# Mutating a minibinder against a DUF4219 domain-containing protein

The target was a DUF4219 domain-containing protein from Spodoptera exigua.

Target sequence: MTTSSNGPYTMEKLKGTENYSTWKFSMKMVLIHEELWEYVEQETSDDKKGNKALARIALSVQPSVIPYIRTAKSAYEAWNNLKKKDVRRQRSMQKTRLTQEFVWN

Starting binder sequence: MFKRFVSILKSLANKAKKQNPEIADEAFSMLDEGEENEDSYSDRKAVFNFVKKVLRVLARGLTGKKKRFIDSVLDDLEKDQ

Predicted starting complex, target first:
Amino acid sequence: MTTSSNGPYTMEKLKGTENYSTWKFSMKMVLIHEELWEYVEQETSDDKKGNKALARIALSVQPSVIPYIRTAKSAYEAWNNLKKKDVRRQRSMQKTRLTQEFVWN
Amino acid sequence: MFKRFVSILKSLANKAKKQNPEIADEAFSMLDEGEENEDSYSDRKAVFNFVKKVLRVLARGLTGKKKRFIDSVLDDLEKDQ
């Protein structure tokens, strides 16, 4: 057996900001492929497909990311929690750069 | 990872058939060529460029929700660049 994952997953799981954009487009493609994207794009009252979408998102992240999903009641919330976390991290990085300036050697 | 993306893109092309069968056929042709040349796609950048090309074809021939979804994926891919 090879050590790599050979199933439908050949994409890297979400680790954090460093691979968020790559993970995000990959997940959109996975979710649309499974006809689950609409349950991520907006809140729905249909829990069956919504729970499947939430499970798909949870399976695509590394354990260190699970805390940001754990409080989500829906795939929509989980997705937006991850988006908000990434936006806040990027804003913090931008703020740090503005106060420190671009220090070059 | 190339095979995974080809599978997903084939599914998207299949979903595009009702709205625009010609654009779906073009996407399928691109995907078949990609599979014939799979060895060229061992590099992550080459894979993403191929994915972008197929998505652009689909986006040009679709309208409505399908186009907006594809455009959002293209935006994420280009933002990652």

All structures and changes in binding were computed predictions, not laboratory measurements.

Step 1. With L12D in place, the binder was predicted to fall far short of the starting design, which remained the template. Leu12, in helix 1, had rested against target Ile32, and the variant could not be placed reliably on the target. A charged carboxylate was probably a poor partner for that hydrophobic side chain.

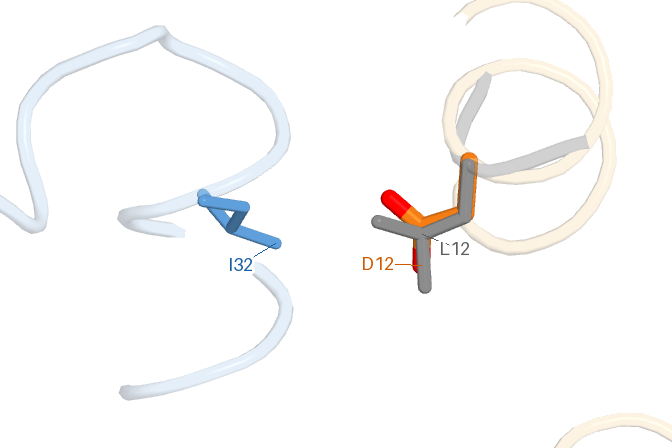
L12D overlaid on the template's pose near target Ile32, with the old side chain gray, the new one orange and target residues blue. The close-ups each come from a single predicted structure, whose polar contacts are dashed; only those that persist from model to model count as bonds in the text.

Step 2. After L12W/D76R, predicted affinity was far lower, and no dependable binding mode emerged. Asp76, in helix 4, had formed salt bridges with target Lys24 and Lys28, which arginine would be expected to repel. Tryptophan may also have crowded target Ile32, so neither mutation could be blamed alone.

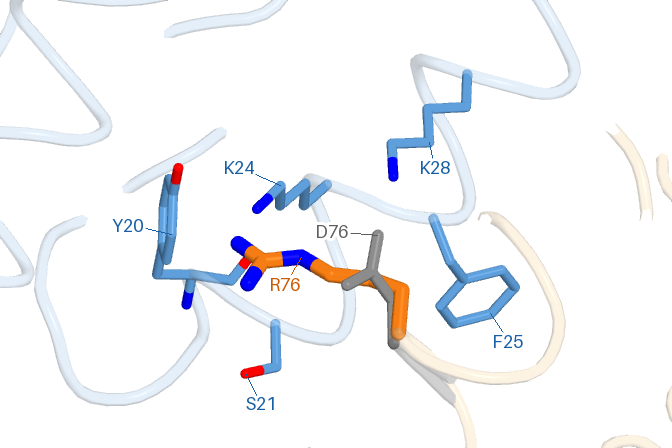
D76R overlaid on the template's pose beside target Lys24, Phe25 and Lys28.

Step 3. The binder was altered by D76I. Its modelled grip loosened greatly, and its placement became uncertain. Isoleucine could in principle pack against target Phe25, as Asp76 had, but could not pair with the neighboring lysines, suggesting that the negative charge mattered.

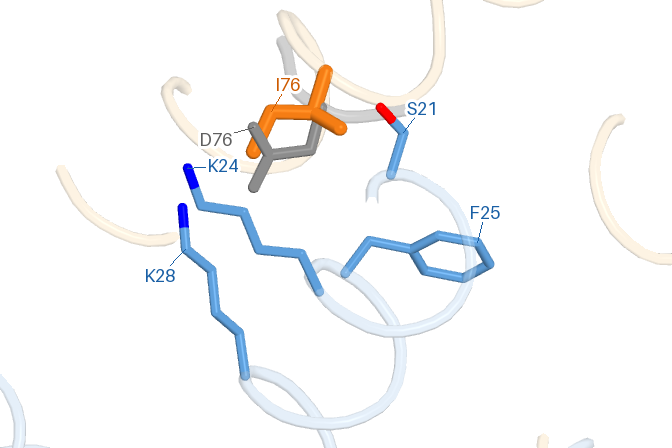
D76I overlaid on the template's pose beside target Lys24, Phe25 and Lys28.

Step 4. The binder was changed by F69D. A large predicted enhancement followed, and this variant became the template. In helix 4, Phe69 had contacted target Lys28, Ile32 and Trp37; Asp69 kept only Ile32 and lay near the like-charged Glu41. These local changes did not explain the gain. The binder also shifted, however, bringing its Met1 to target Thr22 and its Arg4 to target Thr10 and Glu12 while giving up some other packing. The new orientation may have fitted better overall.

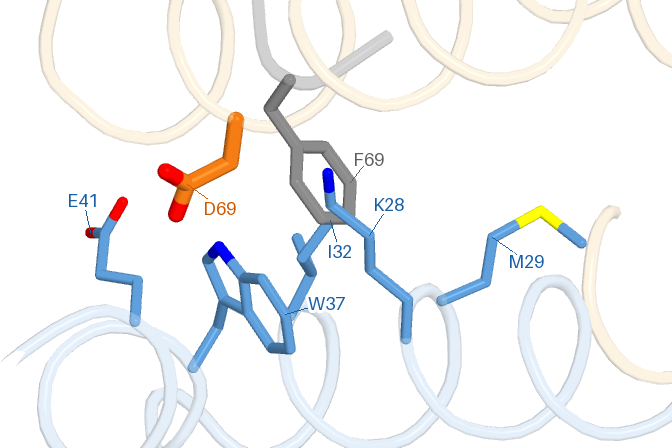
F69D with target Lys28, Ile32, Trp37 and Glu41.

Step 5. The I8L/L77V variant showed much poorer predicted binding. In helix 1, Leu8 retained target Met29 and Val30 but lost Ser26, while Val77 in helix 4 still met target Phe25. Binder Arg4 also lost its salt bridge to target Glu12. Both mutations preserved hydrophobicity, so side-chain shape probably mattered at one or both sites.

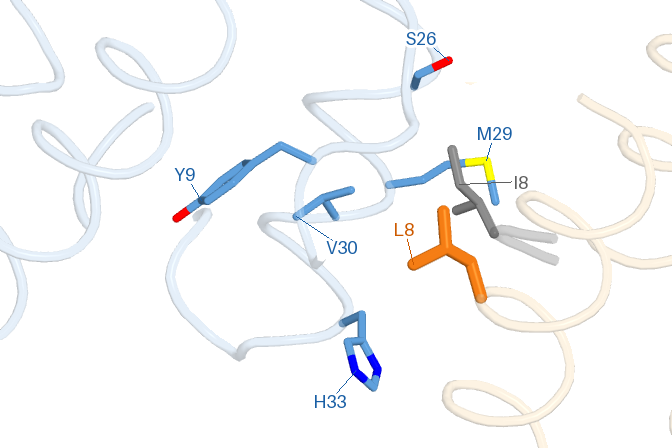
I8L with target Ser26, Met29 and Val30.

Step 6. With K65R/D80K in helix 4, the binder underperformed the template in the prediction. Arg65 kept the salt bridge to target Glu41 and added Glu38. Lys80, however, lost aspartate's hydrogen bond to target Ser21 and salt bridge to Lys24, and only grazed Phe25. Reversing that charge may have outweighed the new pairings.

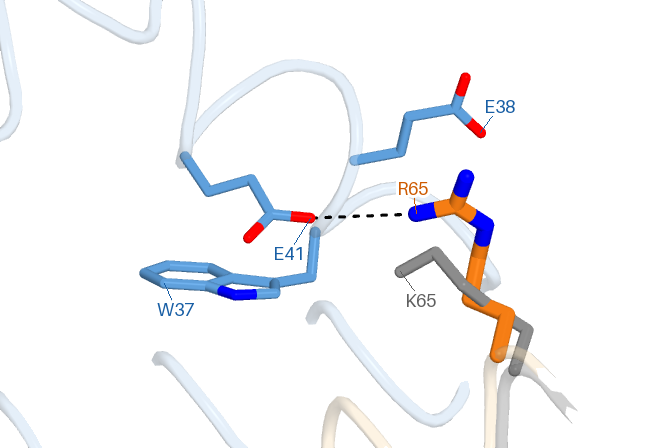
K65R with target Trp37, Glu38 and Glu41.

Step 7. After R4N/S72Y, computed affinity was far lower, and the complex had no reliable arrangement. Binder Arg4 had engaged the target loop from Thr10 to Glu12, and Ser72 in helix 4 had hydrogen-bonded to target Lys28. Tyrosine may have been too bulky there, although neither mutation was tested separately.

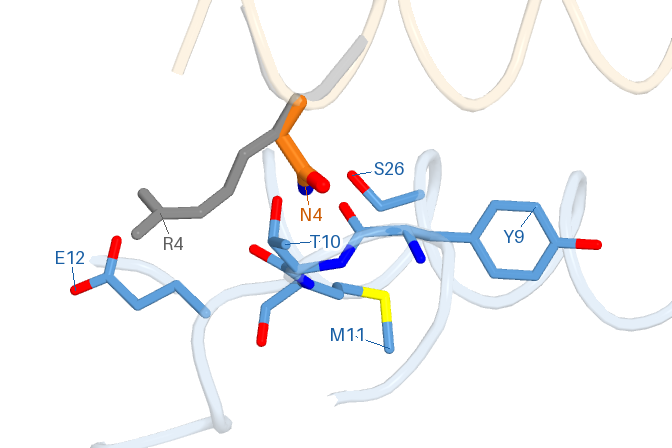
R4N overlaid on the template's pose near target Thr10, Met11 and Glu12.

Step 8. The binder was altered by A24G. Its predicted grip stayed about the same, and the template was kept. Neither alanine nor glycine at this helix 2 position made lasting contact with the target, which fitted the neutral result.

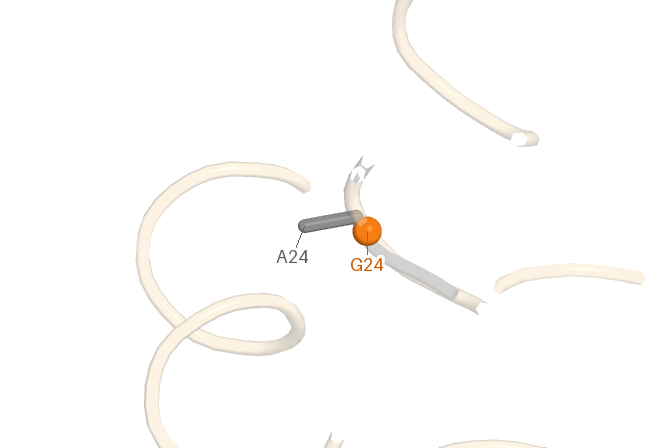
A24G, with no target residue near enough to draw.

Step 9. The binder was changed by R4S/E36A. Predicted binding improved, and both mutations entered the template. Ser4, in helix 1, still touched target Met11 but gave up arginine's bonds to Thr10 and Glu12, so those appeared dispensable. Binder position 36, in helix 2, had no persistent contact before or after. Binder Lys65 gained packing against target Glu38, but the contacts offered no clear explanation.

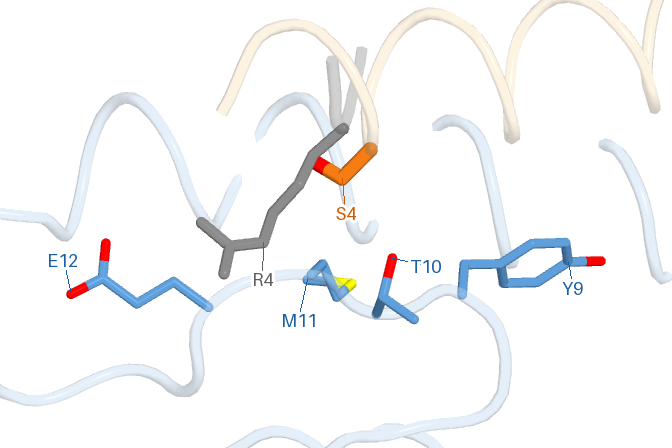
R4S with target Tyr9, Thr10, Met11 and Glu12.

Step 10. The S11Q variant showed essentially unchanged predicted binding and was not kept. Serine and glutamine both lay against target His33 from helix 1, so a longer polar side chain seemed to add little.

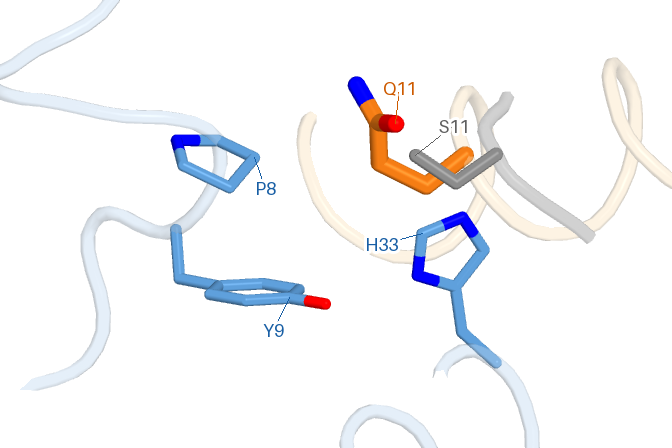
S11Q with target Pro8, Tyr9 and His33.

Step 11. With L9E/V73L in place, the binder was predicted to perform far below the template. Glu9, in helix 1, pressed on target Met29, which leucine had only brushed. Leu73, in helix 4, added target Phe25 and Ile32 to valine's contacts with Lys28 and Met29, while binder Met1, Phe5 and Ile8 each lost packing. A charge against methionine, or extra bulk displacing helix 1, could have been responsible.

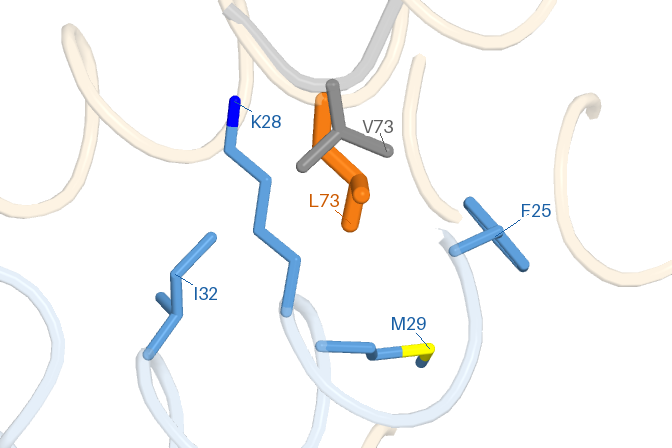
V73L with target Phe25, Lys28, Met29 and Ile32.

Step 12. After F5N, predicted affinity was lower. Phe5, in helix 1, had spanned target Thr22, Phe25, Ser26 and Met29. Asparagine kept Phe25 and hydrogen-bonded to Ser26 on the target, but this apparently did not replace the ring's broad packing. Binder Asp76 and Asp80 also lost touch with target Phe25.

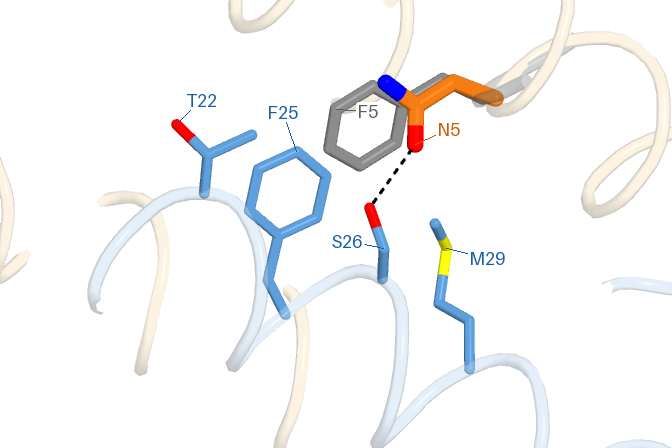
F5N with target Thr22, Phe25, Ser26 and Met29.

Step 13. The binder was altered by K65Y/V73Q. Its computed grip weakened sharply. Tyr65 traded lysine's salt bridges to target Glu38 and Glu41 for a hydrogen bond and packing with Glu35. Gln73 hydrogen-bonded to the backbone of target Phe25 but brought a polar group near Met29. Lost charge pairing and a buried amide were both plausible costs.

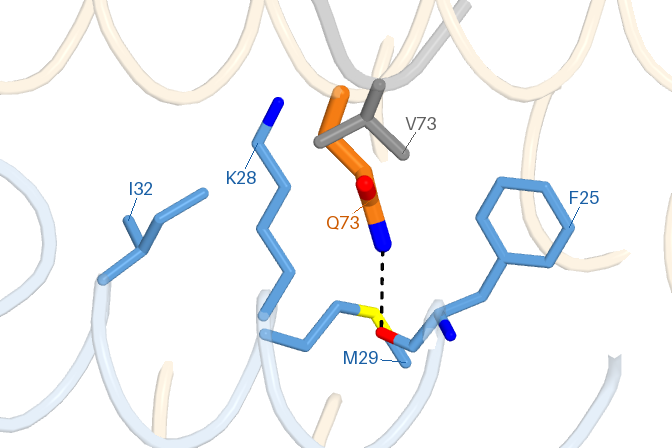
V73Q with target Phe25, Lys28, Met29 and Ile32.

Step 14. The binder was changed by S11L/K15L, both in helix 1. Stronger predicted binding followed, and the pair was carried forward. Leu11 kept target His33 and also reached Pro8 and Tyr9. Leu15 stayed against target His33 but lost lysine's hydrogen bond to that residue's backbone and salt bridge to Glu35. Binder Ser4 and Ser7 gained hydrogen bonds to the backbone of target Thr10. Together, the leucines may have seated the helix better against this loop.

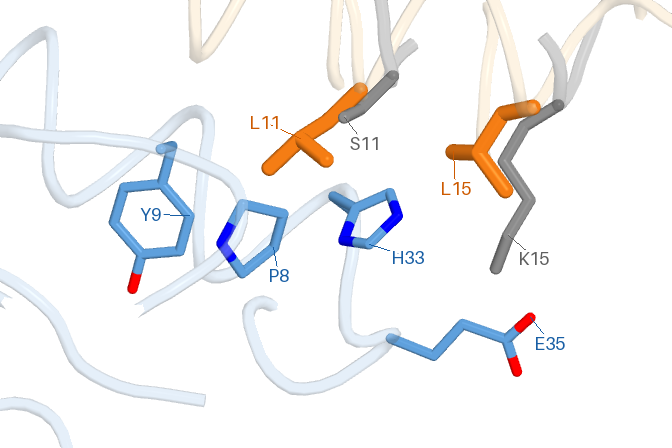
S11L/K15L with target Pro8, Tyr9, His33 and Glu35.

Step 15. The D76V variant showed far poorer modelled binding. Valine preserved the packing against target Phe25 but lost the salt bridge to Lys28. With no contact changes elsewhere, this strengthened the inference from step 3 that the position needed its charge.

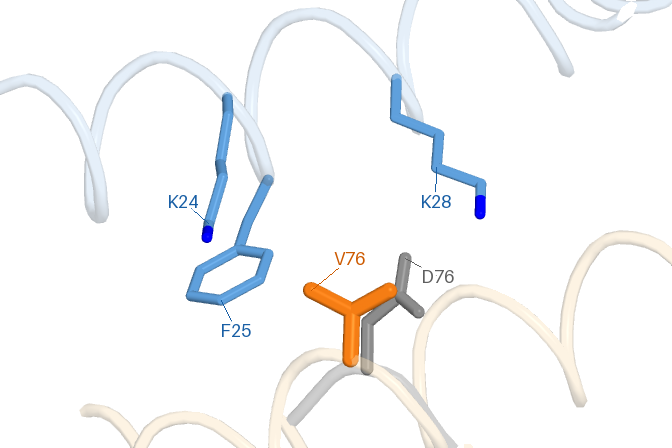
D76V with target Lys24, Phe25 and Lys28.

Step 16. With I70T/L77Y in helix 4, the binder was predicted to trail the template by a wide margin and could not be positioned with confidence. Ile70 had only skimmed target Ile32, whereas Leu77 had leaned on target Phe25. Tyrosine may have crowded that ring, or threonine may have weakened the binder's own packing.

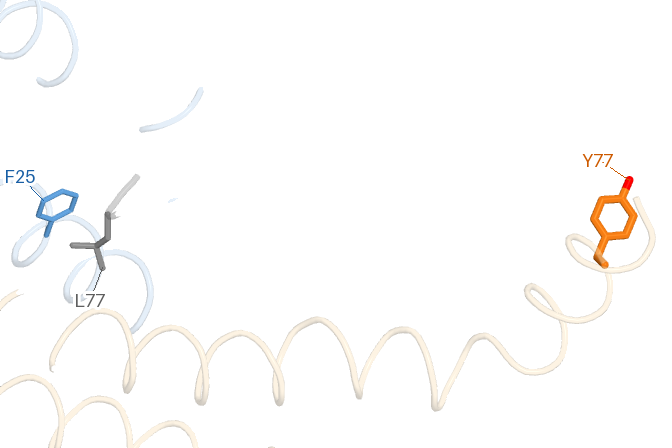
L77Y overlaid on the template's pose beside target Phe25.

Step 17. After F5W, expected affinity was lower. Tryptophan retained target Thr22, Phe25 and Met29 but lost Ser26, and binder Ser4 and Ser7 no longer bonded to target Thr10. The larger ring perhaps nudged helix 1 away from the loop.

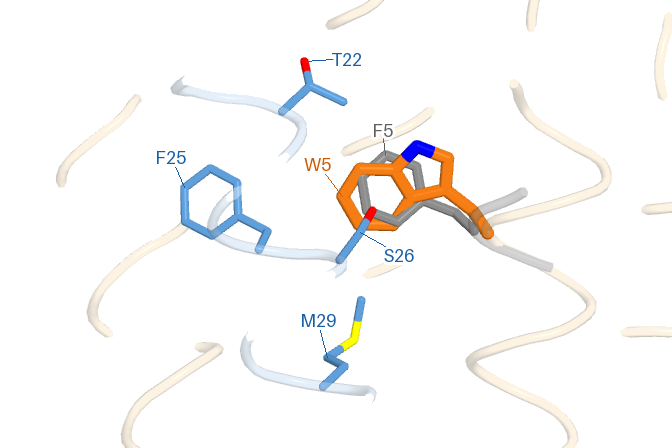
F5W with target Thr22, Phe25, Ser26 and Met29.

Step 18. The binder was altered by F5D/F48M. Its predicted grip became much looser. Asp5 lost phenylalanine's packing and scarcely reached target Ser26, while binder Ser7 and Ile8 parted from target Tyr9. Met48, in helix 3, met target Phe25 as Phe48 had. Losing Phe5 was the likelier cause, given step 12, although F48M may have contributed.

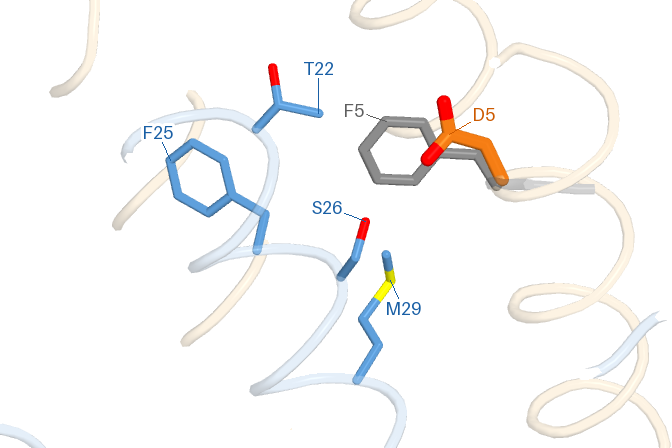
F5D with target Thr22, Phe25, Ser26 and Met29.

The best design was the template from step 14, carrying R4S/S11L/K15L/E36A/F69D. It had a confidently modelled interface and was predicted to bind far better than the starting design.

Final binder sequence: MFKSFVSILKLLANLAKKQNPEIADEAFSMLDEGEANEDSYSDRKAVFNFVKKVLRVLARGLTGKKKRDIDSVLDDLEKDQ

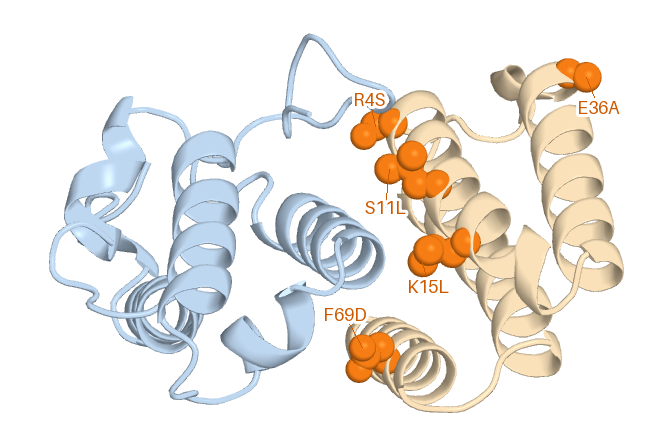
The final complex, with the target pale blue, the binder pale orange and the mutated side chains as orange spheres.

Overall, the predictions favored closely fitted hydrophobic side chains around target Phe25 and Met29, supplied by binder Phe5, Ile8, Phe48, Val73 and Leu77. Phenylalanine at position 5 beat both a smaller polar residue and a larger ring; the other positions were mutated only in pairs. Leucines at binder positions 11 and 15 were jointly favored near target His33, with binder Ser4 and Ser7 bonding to the target loop's backbone.

Around this core, the predictions favored an acidic residue at binder position 76 facing target Lys28 and, less certainly, retaining binder Lys65, Ser72 and Asp80 for their polar contacts. They also strongly preferred aspartate to phenylalanine at binder position 69, possibly through a shift in orientation. They disfavored a negative charge at binder position 12, removal of Asp76, and variants that reshaped the hydrophobic core or made it more polar, even when new contacts appeared.